# Fitting a helical minibinder to an FKBP-type isomerase

A protein surface that mixes oily side chains with charges and exposed backbone poses a chemical problem. A binder has to cover the oily parts without stripping water from polar groups that it cannot pair with. Here that surface belongs to an FKBP-type peptidyl-prolyl cis-trans isomerase from Muribaculaceae, and the binder is a helical protein of 81 residues.

Target sequence: MENAGEGEKVKDNDRVVVNYKGSFTNGHVFDASEKHGGTATFSPSNVVPGFGEGLKMLSKGGKATLYIPGKLAYGVHGNPGAGIGPNQMLVFEVEVVDINPNK

Starting binder: SSEEEEQELAQLAFMLMLLEIMLNDPETNIEDIREAFYHFWKKMVKLYEKLKDNEEFKEIARDYMELMARFKKKEEEEENQ

All structures and binding outcomes here are computed predictions, untested by experiment. Each round makes replacements in the best design so far, and residues belong to the binder unless marked as the target's.

## Round 1: L12F, M15Y and A36F

A36 rests against the target's Y67, M15 grazes the target's T65, and L12 has no steady partner. What happens when all three become aromatic?

The variant ranks far lower than the start and has no reliable bound position. The added bulk may be too much, though no single ring can be blamed.

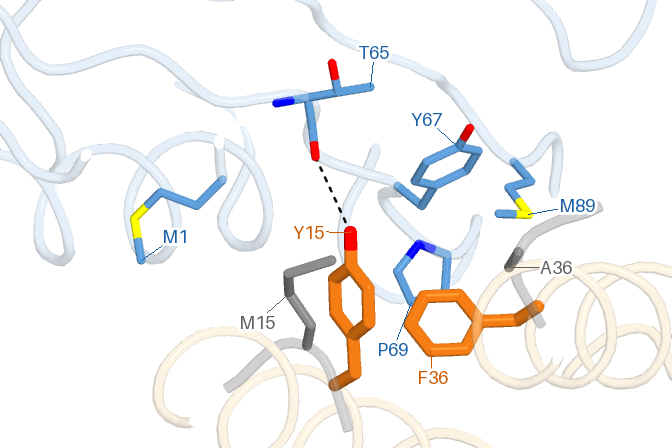
A36F and M15Y near the target's T65 and Y67, with old side chains gray, new ones orange and target residues blue. These views use one predicted model apiece and draw its polar contacts as dashes; only those that persist from model to model count as bonds in the text.

## Round 2: L18M, E35D and A36I

L18 lightly brushes the target around P69, while E35 and A36 lie against the target's T25 and Y67, respectively. How do a flexible methionine, a shorter acid and a branched isoleucine fare?

Together they are predicted to impair binding severely. No dependable complex emerges, so contacts cannot explain why, and the starting design stays.

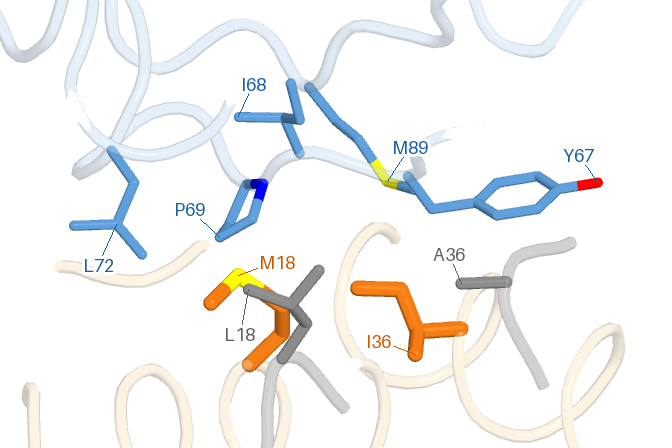
L18M and A36I beside the target's Y67, P69 and L72.

## Round 3: T28L and D32M

T28, in a loop, skims the target's M89. D32 touches that same methionine and hydrogen-bonds to the target's T25. Does this patch suit hydrophobic replacements?

The design is predicted to bind far worse, and its placement is uncertain. Methionine cannot reproduce the aspartate's hydrogen bond, which is one plausible cost.

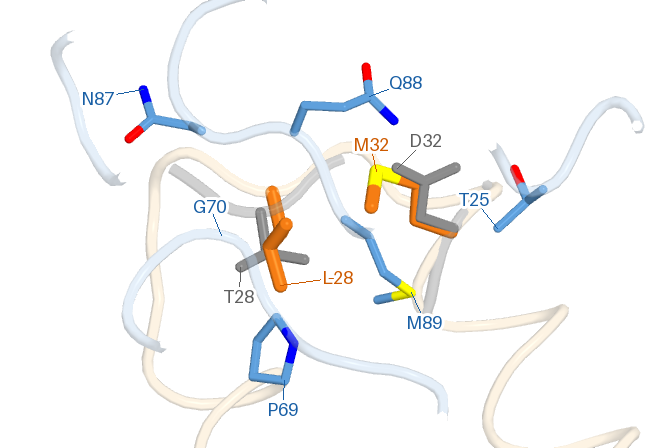
D32M and T28L overlaid on the earlier design's pose, near the target's T25 and M89.

## Round 4: M22A, K43I and K50R

M22 lies against the target's P69 and M89, K43 just reaches the target's E2, and K50 has no lasting contact. What follows from trimming the methionine and exchanging both lysines?

The result ranks far higher, and all three replacements carry forward. A22 still touches the target's P69, now joined by L18 and I21. I43 and M15 meet the target's M1, R50 stays free, and E27 loses its hydrogen bond to the target's N87. The smaller residue at 22 may let the first helix settle around the proline, though I43 could also contribute.

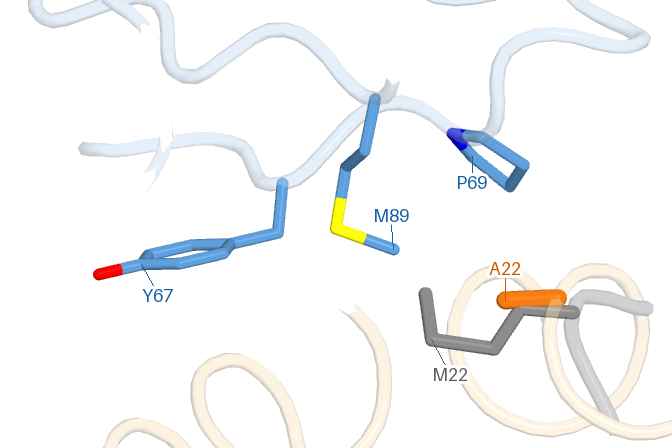
M22A beside the target's Y67, P69 and M89.

## Round 5: E35D and L47A

E35 leans on the target's T25, and L47 grazes the target's M1. What does shortening both do?

It is predicted to impair binding. D35 gains a hydrogen bond to the target's T25, while A47 has no steady contact. The new bond apparently does not repay the combined cost of the replacements.

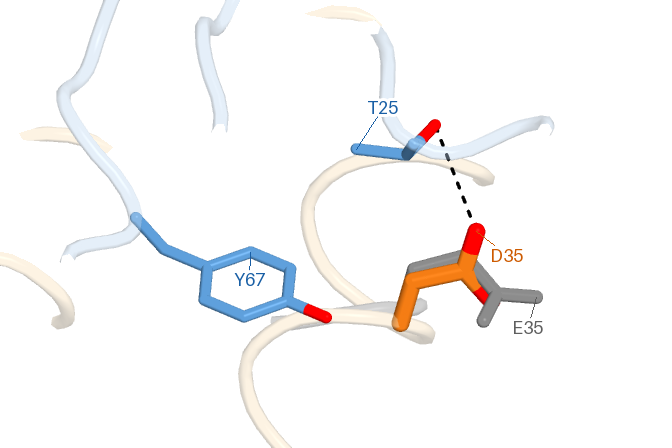
E35D near the target's T25 and Y67.

## Round 6: F14H and L47M

F14 covers the target's E53, G54 and M57, while L47 sits at the fringe of the target's M1. Can histidine and methionine fill these roles?

This pair ranks far lower. H14 keeps only the target's M57, M47 finds no steady partner, and D32 loses a hydrogen bond to the target's Q88. A glycine leaves open space on the target's helix, which a larger, less polar ring probably covers better.

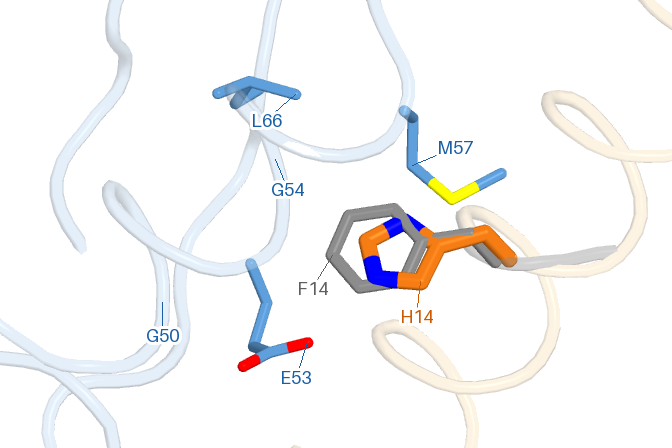
F14H against the target's E53, G54 and M57.

## Round 7: E35A and A36F

E35 touches the target's T25, and A36 now contacts the target's Y67 and M89. What if the first shrinks while the second grows?

The variant is predicted to bind better and becomes the best design so far. Both positions keep their partners, although some contacts elsewhere disappear, including D32's hydrogen bond to the target's Q88. Phenylalanine plausibly suits a surface of tyrosine and methionine, and removing the neighboring charge may help. A36F also appears in round 1, so the surrounding replacements evidently matter.

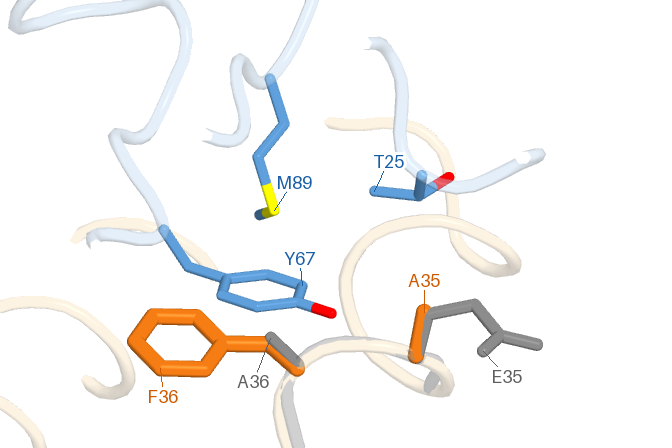
A36F and E35A beside the target's T25, Y67 and M89.

## Round 8: E8D and A35L

E8 makes glancing contact with the target's M1, and A35 rests on the target's T25. How does a shorter acid combine with a larger hydrophobic group?

The combination ranks lower. Both residues keep the same partners, so the contacts leave the decline unexplained.

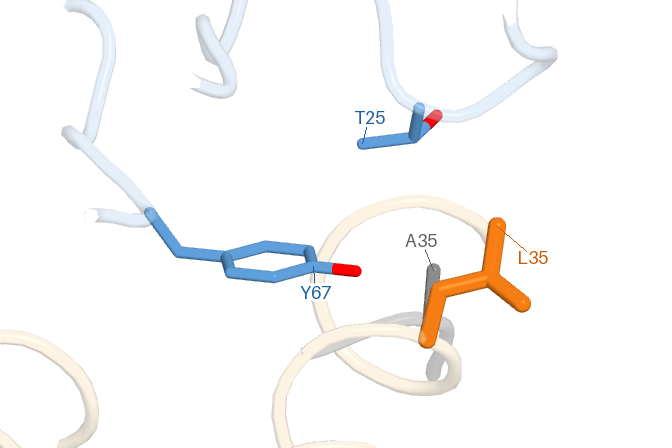
A35L near the target's T25 and Y67.

## Round 9: L18I, E27M and F36Q

L18 meets the target's P69, E27 the target's N87, and F36 the target's Y67 and M89. What comes of moving a branch, removing a charge and trading a ring for an amide?

Predicted binding is far worse. Q36 keeps its neighbors and hydrogen-bonds to the backbone of the target's Y67, and M27 keeps its partner. I18 adds the target's L72, while I21 shifts there from the proline. Losing the aromatic surface may outweigh the new bond, though the shifted packing could matter too.

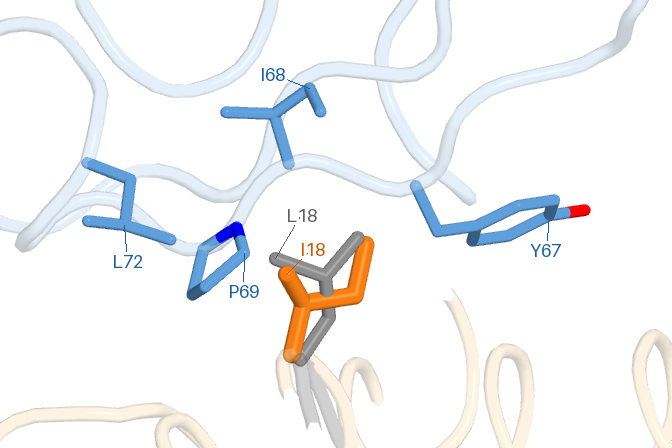
L18I beside the target's P69 and L72.

## Round 10: A22G, D32S and I33Y

A22 touches the target's P69, D32 hydrogen-bonds to the target's T25, and I33 skims the target's M89. Where do glycine, serine and tyrosine leave the design?

It ranks far lower. Y33 settles on the target's M89, but S32 lacks the hydrogen bond, G22 hardly reaches the proline, and I21 leaves it. Glycine may also loosen the helix, so several causes are plausible.

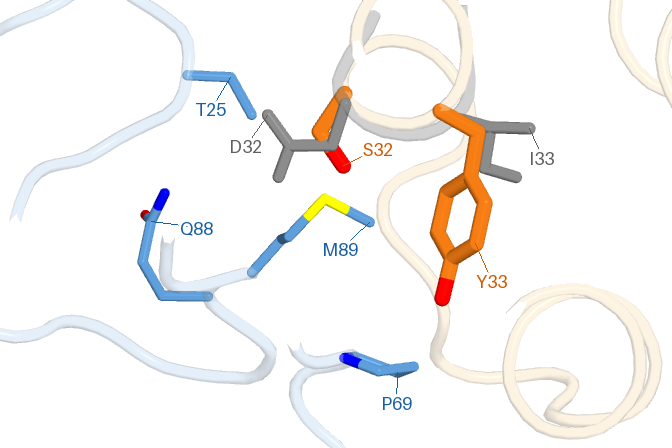
D32S and I33Y near the target's T25 and M89.

## Round 11: F14Y and A35T

F14 lies across the target's E53, G54 and M57, and A35 sits on the target's T25. What does a hydroxyl at each position bring?

The replacements are predicted to impair binding. Y14 adds a hydrogen bond to the backbone of the target's G50, and T35 also reaches the target's Y67. Taking these hydroxyls out of water may cost more than the contacts return.

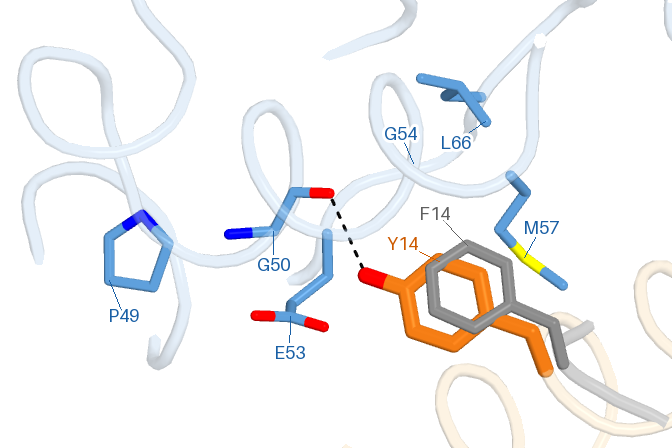
F14Y beside the target's G50, E53, G54 and M57.

## Round 12: I33L and F36E

I33 lightly touches the target's M89, and F36 covers the target's Y67 and M89. How does the site respond to leucine and glutamate?

The variant ranks far lower and cannot be placed reliably on the target. A charge on this largely hydrophobic patch seems a likelier cause than the conservative I33L.

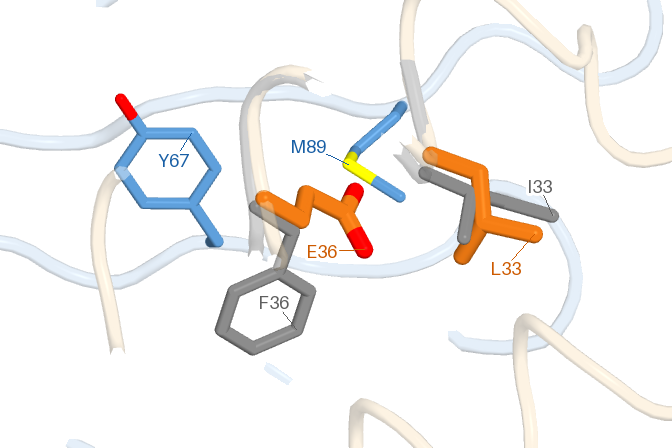
F36E and I33L overlaid on the earlier design's pose, beside the target's Y67 and M89.

## Round 13: E8L, Q11L and E76A

Q11 contacts the target's M1, which E8 only grazes, and E76 on the third helix has no steady partner. What happens when all three turn nonpolar?

They are predicted to improve binding, and all carry forward. L11 lies against the target's M57 and L58, L8 meets the target's E2, and A76 remains free. Q7 gains contact with the target's K9. L11 probably extends the hydrophobic patch beside F14, and the gain comes despite E4 approaching the like charge of the target's E6.

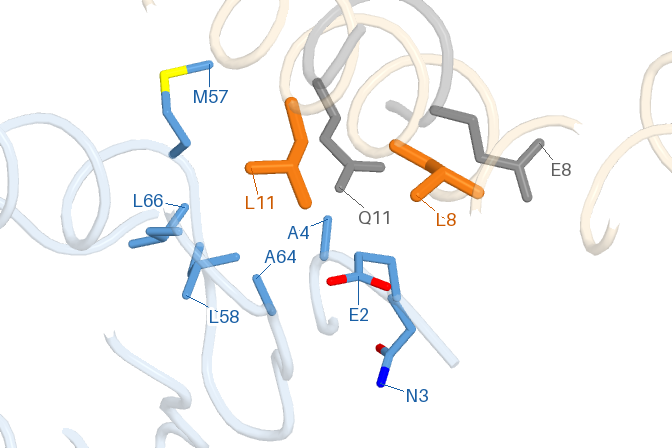
Q11L and E8L near the target's E2, M57 and L58.

## Round 14: F36L, H39L and I43R

F36 and H39 share the target's Y67, H39 also hydrogen-bonds to the backbone of the target's T65, and I43 touches the target's E2. What is the effect of two leucines and an arginine?

This design is predicted to bind far worse. R43 forms a salt bridge with the target's E2, and L36 keeps its partners. L39 makes a backbone hydrogen bond with the target's Y67 but leaves the target's T65, and Q7 loses its bond to the backbone of the target's M57. Flat rings may fit the tyrosine better than leucines do.

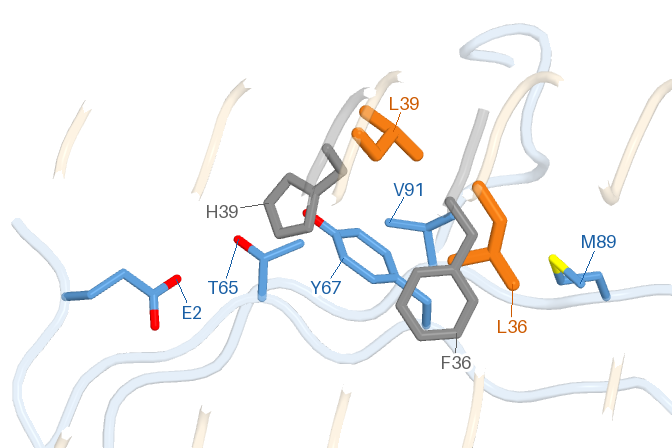
H39L and F36L beside the target's T65, Y67 and M89.

## Round 15: F14W and A35R

F14 still spans the target's E53, G54 and M57, with A35 on the target's T25. Is there room for much larger residues?

The ranking is essentially unchanged, so the best design so far stays. W14 covers the same patch, while R35 hydrogen-bonds to the target's T25 and reaches its N26. Losses elsewhere, including H39's backbone bond, may offset those gains. Size alone evidently does not rule out a residue at either position.

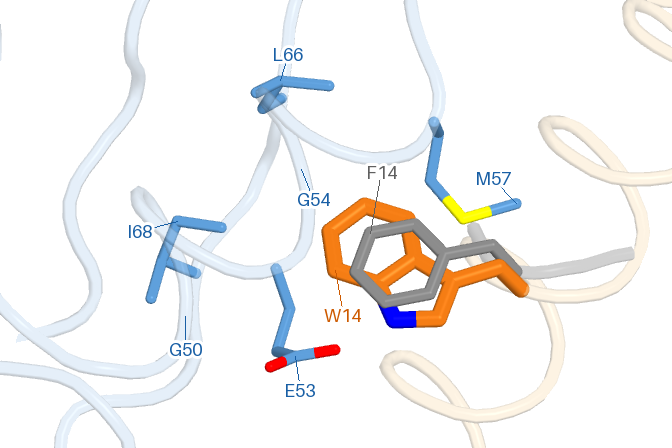
F14W against the target's E53, G54 and M57.

## Round 16: M15Q, K46E and E56K

M15 touches the target's E2, K46 touches the target's M1, and E56 has no stable contact. What do an amide and two charge reversals change?

Predicted binding stays about level, and the replacements are not kept. Q15 meets the target's L66 and hydrogen-bonds to the backbone of its Y67, E46 makes only faint contact, and K56 stays free. L11 loses the target's L58 and I21 the target's P69, which may cancel any benefit.

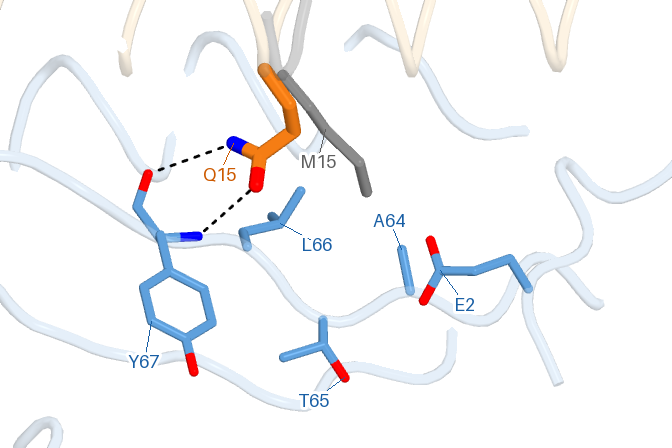
M15Q near the target's E2, L66 and Y67.

## Round 17: D32N and F36V

D32 hydrogen-bonds to the target's T25 and shares the target's M89 with F36, which also covers the target's Y67. How do a neutral amide and a small branched side chain compare?

They rank far lower. N32 keeps the hydrogen bond but leaves the methionine, while V36 keeps its partners. A35 loses the target's T25, and H39 loses its backbone bond. Valine may be too small to seat the second helix, although the lost charge could also matter.

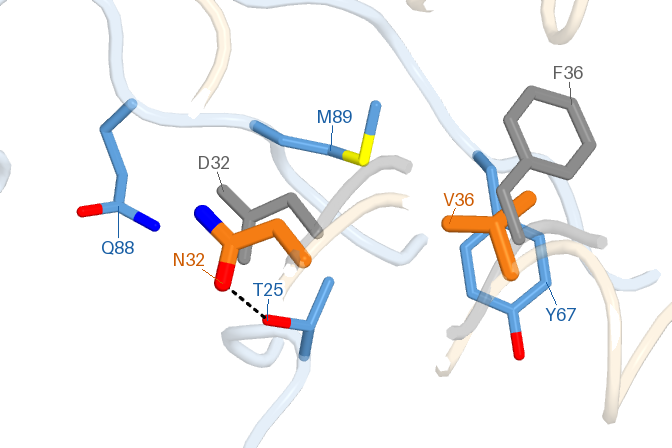
D32N and F36V beside the target's T25, Y67 and M89.

## What this target wants from a binder

The best design overall comes from round 13 and is predicted to bind far better than the start. It carries E8L, Q11L, M22A, E35A, A36F, K43I, K50R and E76A.

Final binder: SSEEEEQLLALLAFMLMLLEIALNDPETNIEDIRAFFYHFWKIMVKLYERLKDNEEFKEIARDYMELMARFKKKEAEEENQ

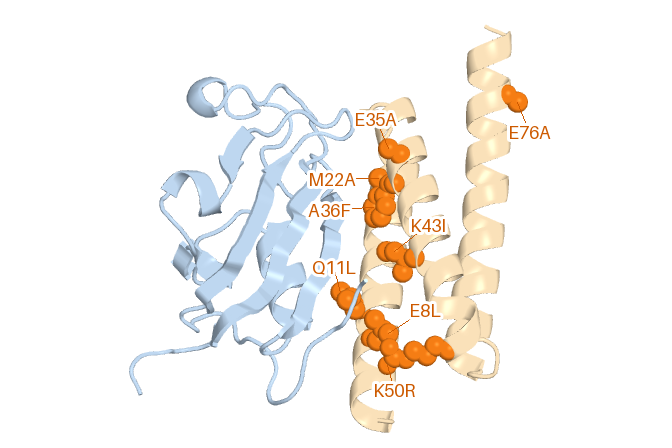
The final complex, with the target pale blue, the binder pale orange and side chains that differ from the start as orange spheres.

Because the replacements come in groups, each positional preference is an inference. On the first helix, the predictions favor leucine at 11 against the target's M57 and L58, and a large hydrophobic ring at 14, phenylalanine or tryptophan, over the target's G54. They also favor alanine at 22, with L18 and I21 gathered around the target's P69.

On the second helix, they favor phenylalanine at 36 against the target's Y67 and M89, flanked by hydrogen bonds from D32 to the target's T25 and from H39 to the backbone of the target's T65. Alanine suits 35, and arginine is tolerated there alongside W14.

The predictions argue against polar or smaller aliphatic substitutes for F36, histidine or tyrosine at 14, glycine at 22, and replacing D32. On this modelled surface, an extra hydrogen bond or salt bridge is generally not worth giving up well-fitted hydrophobic packing.